# A helical minibinder against a VbhA antitoxin domain

## The starting design

The starting design was an 89-residue helical minibinder directed at a bacterial antitoxin VbhA domain-containing protein.

Target sequence: MSKDTKTPAPITDDERRKRQKAVDFARASVGLEGFKLSPECDALAVRYVNGEIEISEVIEGINEQAQRLPR

Starting binder sequence: PSAEEKFKEKVGEKTAEFVKNMARILKESGEKKYALLLLRYGVILMIDAFDVTPEEVREYLEEVFREIGLDLELVDRILEIAIELAKSR

Folding the sequences together gives this model.
Amino acid sequence: MSKDTKTPAPITDDERRKRQKAVDFARASVGLEGFKLSPECDALAVRYVNGEIEISEVIEGINEQAQRLPR
Amino acid sequence: PSAEEKFKEKVGEKTAEFVKNMARILKESGEKKYALLLLRYGVILMIDAFDVTPEEVREYLEEVFREIGLDLELVDRILEIAIELAKSR
Repeated sequence: MSKDTKTPAPITDDERRKRQKAVDFARASVGLEGFKLSPECDALAVRYVNGEIEISEVIEGINEQAQRLPR
Repeated sequence: PSAEEKFKEKVGEKTAEFVKNMARILKESGEKKYALLLLRYGVILMIDAFDVTPEEVREYLEEVFREIGLDLELVDRILEIAIELAKSR
């Protein structure tokens, strides 16, 4: 159904790859400890890699997940 | 200039405030490990996005942790893997 979006992303392919490597590294670093990001944080990371949002929105999502942790 | 002022120049006030907010959560949370790992995740992404060095981040984290009363050893836990990312740049 999707036309596979012919609109180009606002970031370069090189920047997308850089973001993907950083997200993969960051996720792996916490995954070795048995930690998994919330579905919300994972979705924000995907959008960041694709150039749809910037790092500040990812950071806000992390903060929101952290605020839900038990006291 | 303070570590906070130097850090803000590179990442902006919003990102610097995020670090303070996460440190407060880390101190207050019953799930210390999860809070620490969320902060590590965010720190790794900041280092990549803003080209700050792990040493620049350490200076700010230590300043914040001293102010809030967190064990500085936790800063080592946050940064132990980020050094490898910085060297790949």

Binder helix 3 formed the middle of the interface, laying L37, L38, Y41, I44 and L45 against a largely nonpolar surface that included target A26, V30, F35 and I62. Helix 2 ran along target I59 to Q67, the following loop hydrogen-bonded to the backbone of target P70 and R71, and helix 5 covered target F25.

All structures and outcomes here were computed by a predictive model, and real binding may differ.

## E28→Q

Replacing binder E28 with glutamine left predicted binding about the same. Both side chains, on helix 2, only grazed target R71, suggesting that the negative charge contributed little. The starting design was retained.

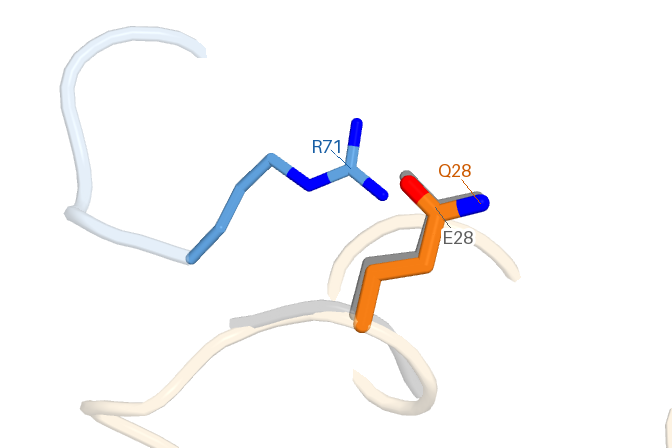
E28→Q beside target R71, with the old side chain in gray, the new one in orange and the target in blue. Throughout, dashed lines are the polar contacts of just the one model drawn; the text goes by what most predictions agree on, which may be fewer bonds.

## M22→E

The M22→E candidate was expected to be a weaker binder than the start. On helix 2, methionine had rested against target A66, whereas glutamate hydrogen-bonded to target N63. Removing water from a carboxylate is costly, and the new bond probably did not repay that cost or replace the nonpolar packing. M22 stayed.

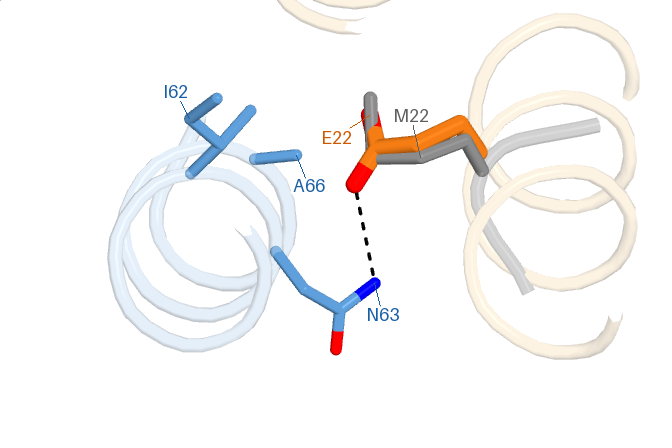
M22→E with target I62, N63 and A66.

## E31→S

Serine in place of binder E31 made no appreciable difference to predicted binding. The loop glutamate had leaned on target P70, while the shorter serine merely brushed target L69 and P70. That packing appeared dispensable, and the substitution was not kept.

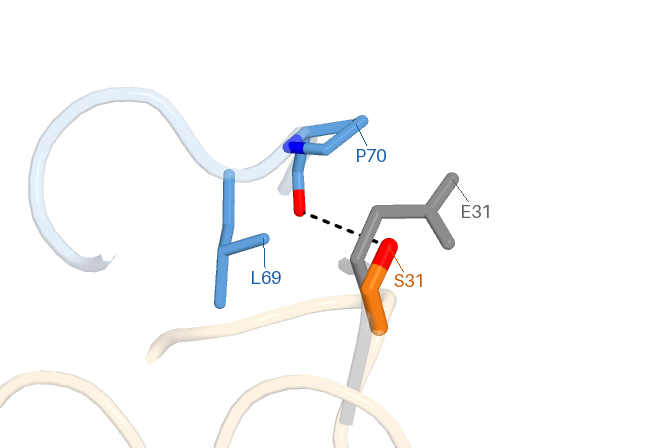
E31→S near target L69 and P70.

## Y34→K

Y34→K was predicted to improve binding. On helix 3, lysine lay against target F35 and L69, just as tyrosine had, so the contacts alone did not explain the gain. Lysine can pack through its methylene groups while leaving its charge in water, which may have suited this site. This candidate became the best design so far.

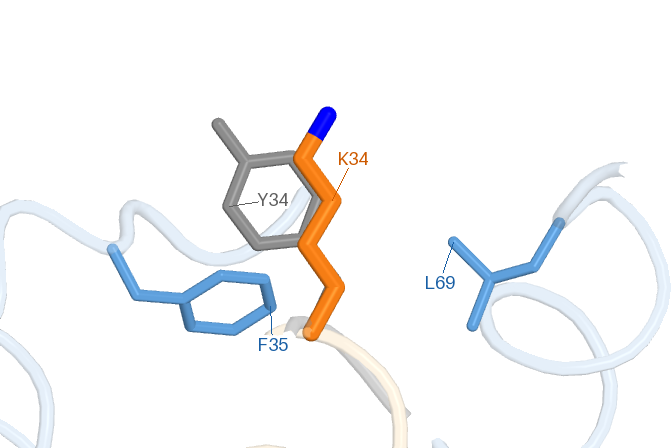
Y34→K with target F35 and L69.

## K33→N and A35→L

Together, K33→N and A35→L gave a poorer predicted binder than the Y34→K design. Binder K33, on helix 3, had held target E33 through a salt bridge, packing and a hydrogen bond to its backbone; asparagine made no lasting contact. Leucine added packing against target A66 and L69, while binder G30 lost its bond to target P70. Either the missing charge or the added bulk could have been responsible, and neither substitution was kept.

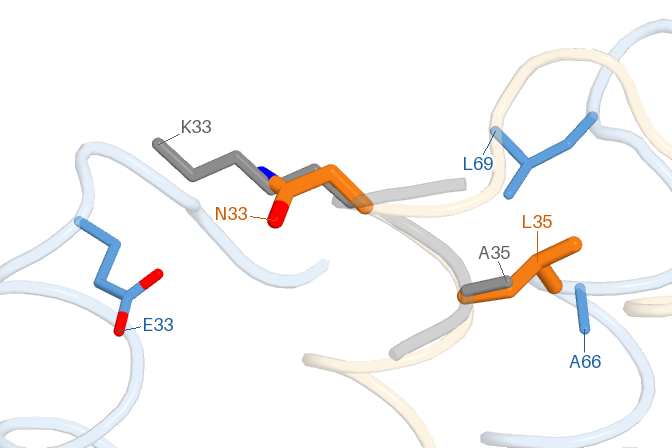
K33→N and A35→L with target E33, A66 and L69.

## G42→A and M46→I

The candidate combining G42→A and M46→I was expected to be a stronger binder. Alanine packed against target I62, which glycine had scarcely reached. Isoleucine lightly touched target I59, whereas M46 had no stable contact in the Y34→K design. Alanine may have filled a small gap and steadied helix 3, since it favors helices more than glycine does, but the two effects could not be separated. Both substitutions joined Y34→K in the best design so far.

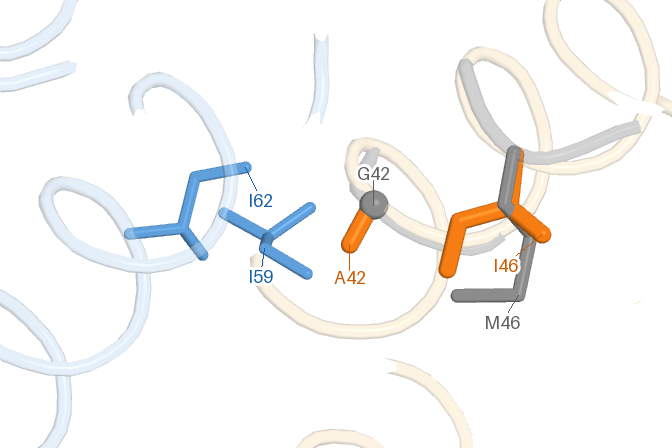
G42→A and M46→I with target I59 and I62.

## K34→V and L45→I

Pairing K34→V with L45→I was predicted to impair binding. Valine preserved the contacts with target F35 and L69. At binder position 45, isoleucine kept target A26 but exchanged A22 and V23 for Y48 and I55. Both new residues branch at the beta carbon, which may have fitted these helical sites poorly, though neither could be blamed individually. The pair was dropped.

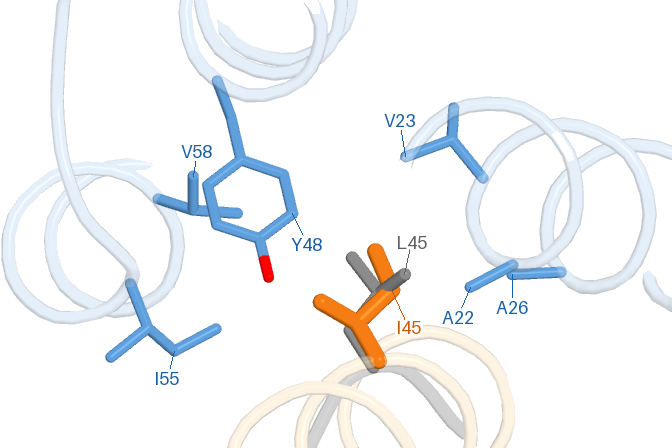
L45→I among target A22, V23, A26, Y48, I55 and V58.

## K34→W

Tryptophan in place of binder K34 produced a poorer predicted binder. It retained target F35 and L69, reached A66 and hydrogen-bonded to the P70 backbone. Meanwhile, binder S29 and G30 lost their hydrogen bonds to the target's tail. The large ring may have won its contacts by displacing the neighboring loop, so K34 remained the preferred residue.

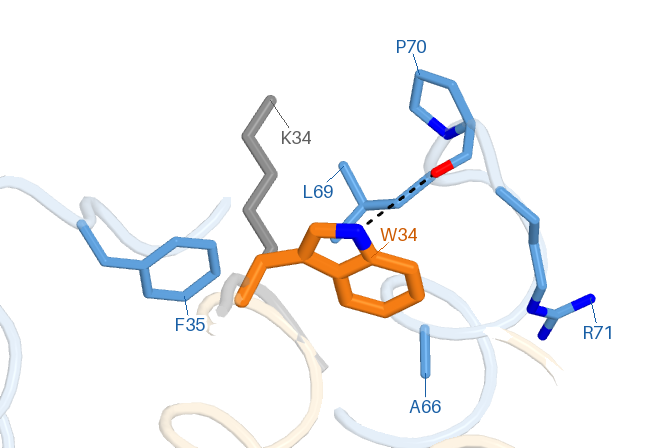
K34→W with target F35, A66, L69, P70 and R71.

## G30→P

With G30→P, predicted binding was essentially unchanged. The loop glycine had made backbone hydrogen bonds with target P70 and R71. Proline, which has no amide hydrogen to donate, packed against those residues instead, and binder I25 also reached R71. Packing may have compensated for the lost bonds. G30 was retained.

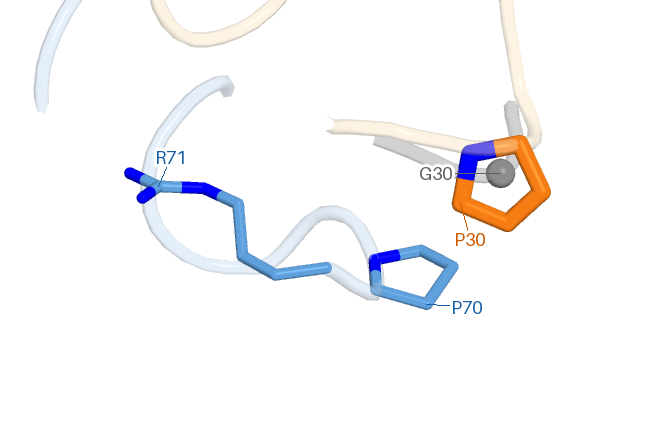
G30→P beside target P70 and R71.

## I81→P

The I81→P candidate was a better predicted binder. On helix 5, proline met target F25 and S29, as isoleucine had. Elsewhere, binder R40 gained packing against target V30, and binder I46 against target I59. Proline usually disturbs helices, and its own contacts offered no explanation, although a local change of shape might have seated helix 3 more closely. The substitution was carried into the best design so far.

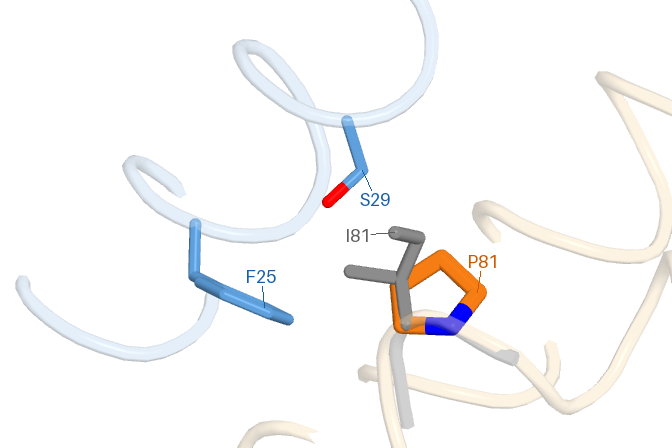
I81→P with target F25 and S29.

## R40→L

R40→L was predicted neither to improve nor to impair binding. On helix 3, arginine had hydrogen-bonded to the backbone of target S29 and rested on target V30; leucine hardly reached either. Those interactions apparently gave little net benefit, but leucine offered no advantage and was not adopted.

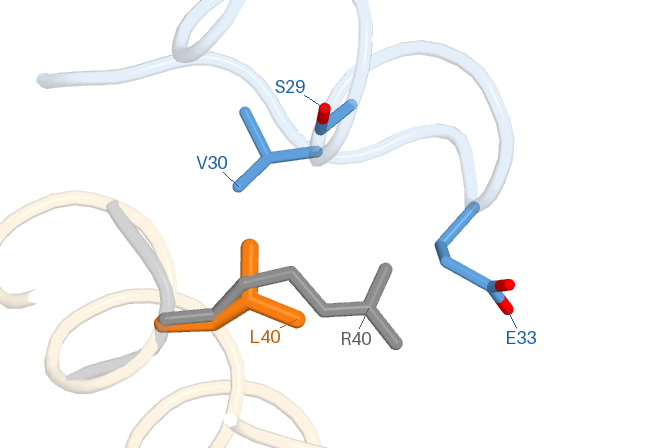
R40→L near target S29, V30 and E33.

## S29→Y

Changing binder S29 to tyrosine was expected to give a weaker binder. Serine's hydrogen bond to the backbone of target P70 gave way to ring packing against target L69 and R71. Binder G30 also lost its bond to P70, and binder M22 and I25 lost contact with target I62 and Q67, respectively. The bulky ring probably unsettled both the loop and helix 2. Serine stayed.

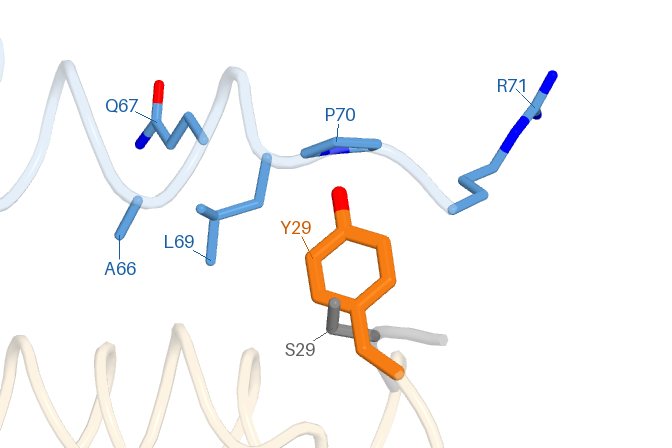
Binder S29→Y with target A66, Q67, L69, P70 and R71.

## K14→E and L85→F

The combination of K14→E and L85→F was about as good a predicted binder as the best design so far. On helix 2, the charge reversal removed a salt bridge to target E60. On helix 5, phenylalanine kept target F25 and added A22, while binder P81 lost contact with F25. A loss and a gain may have canceled, or both may have mattered little. Neither substitution was carried forward.

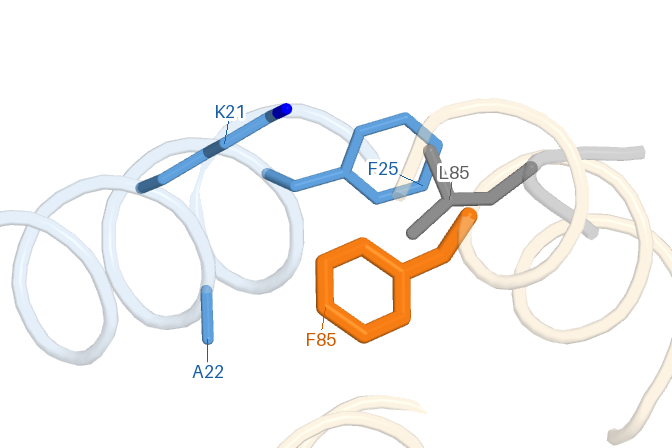
L85→F with target K21, A22 and F25.

## P81→E

Substituting glutamate for binder P81 was predicted to impair binding. Target F25 and S29 remained its partners, so the contacts gave no clear cause. Proline had now outperformed both isoleucine and glutamate, consistent with an effect of backbone shape, and a charge beside the target's aromatic ring may have been a further cost. P81 was retained.

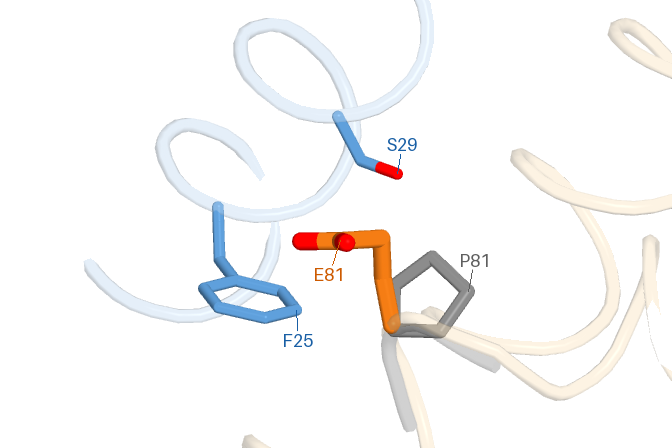
P81→E beside target F25 and S29.

## L37→H

L37→H yielded a poorer predicted binder. Histidine, on helix 3, kept leucine's contacts with target V30, E33 and F35 and added a hydrogen bond to E33. However, binder K33 lost its salt bridge to that glutamate, and binder R40 lost its bond to the backbone of target S29. A polar ring probably suited the nonpolar neighbors less well and may have competed for target E33. Leucine stayed.

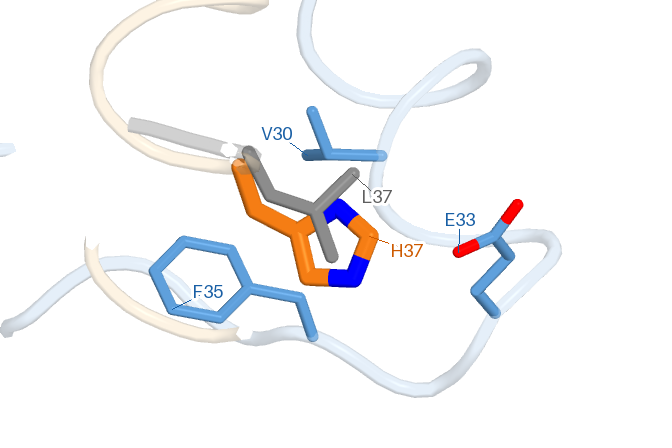
L37→H among target V30, E33 and F35.

## S29→V and D48→W

With both S29→V and D48→W, the candidate was expected to be a weaker binder. Valine touched target L69 but lacked the hydroxyl to bond with the backbone of target P70. On helix 3, tryptophan still lay against target K18 and A22, without aspartate's salt bridge and backbone hydrogen bond to K18. Either loss of polar pairing could have contributed, and both substitutions were set aside.

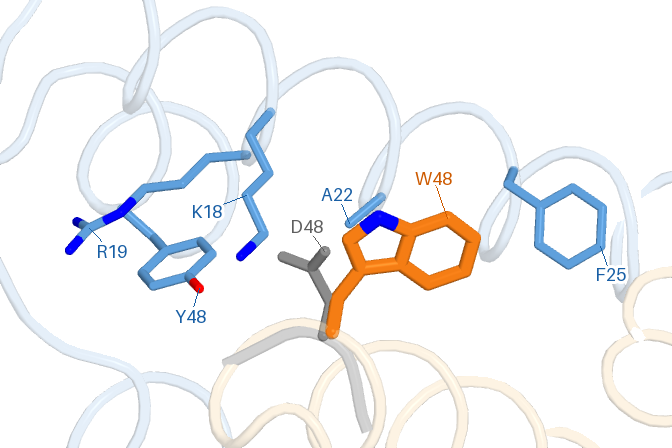
D48→W with target K18, R19, A22, F25 and Y48.

## L45→M

Predicted binding held roughly level with L45→M. Methionine kept target V23 and A26, gave up A22 and reached Y48 and I55. A flexible nonpolar chain seemed able to fill this space about as well as leucine, which remained in place.

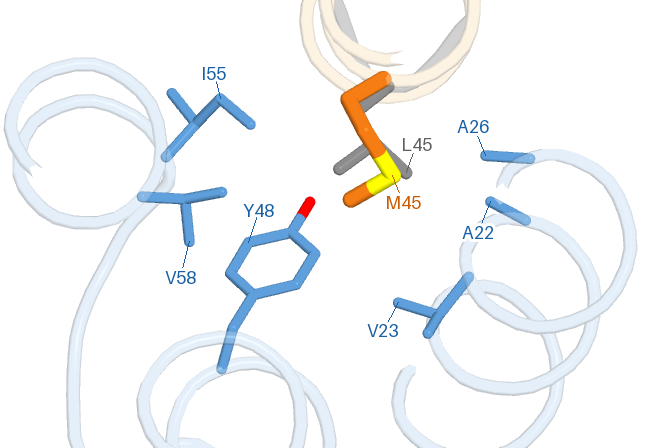
L45→M among target A22, V23, A26, Y48, I55 and V58.

## I46→P

Proline in place of binder I46 was predicted to impair binding. Its contact shifted from target I59 to I55. Binder F18 and A42 both lost target I62, and binder D48 lost its backbone hydrogen bond to target K18. These scattered losses suggested that proline had distorted helix 3, the main binding helix. I46 was kept.

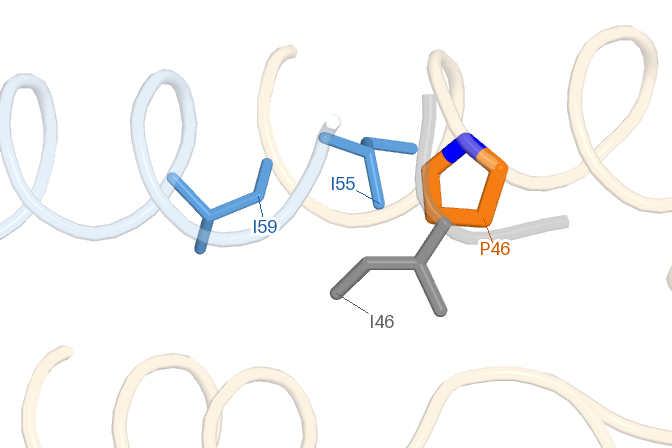
I46→P with target I55 and I59.

## The final design

The best design overall carried Y34→K, G42→A, M46→I and I81→P. It was expected to be a far stronger binder than the start, and its interface was predicted with confidence.

Final binder sequence: PSAEEKFKEKVGEKTAEFVKNMARILKESGEKKKALLLLRYAVILIIDAFDVTPEEVREYLEEVFREIGLDLELVDRILEPAIELAKSR

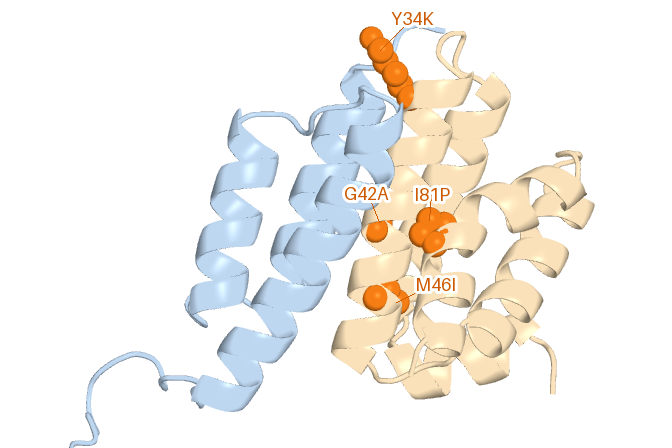
The final complex, with the target in pale blue, the binder in pale orange and the side chains that differ from the start as orange spheres.

## What this target wants from a binder

The predictions favored an intact helix 3 presenting a largely nonpolar face of L37, L38, Y41, I44 and L45, flanked by binder F18, M22 and I25. Several of these were never varied, so their importance was inferred from contacts alone. Nonpolar side chains were preferred at binder positions 22 and 37, and either leucine or methionine served at 45. Alanine at 42 and isoleucine at 46 were favored as a pair, lysine outperformed aromatic residues at 34, and proline was the best residue tried at 81, opposite target F25.

At the edges, the favored designs kept a small hydrogen-bond donor at binder position 29, binder K33 opposite target E33, and binder D48 opposite target K18, although the latter two were changed only alongside other substitutions. Binder positions 28, 30, 31 and 40 tolerated the replacements tried.

The predictions argued against glutamate at binder positions 22 and 81, histidine at 37, large rings at 29 and 34, and proline at 46. Added contacts did not improve predicted binding when they came with a disrupted loop or a more polar core.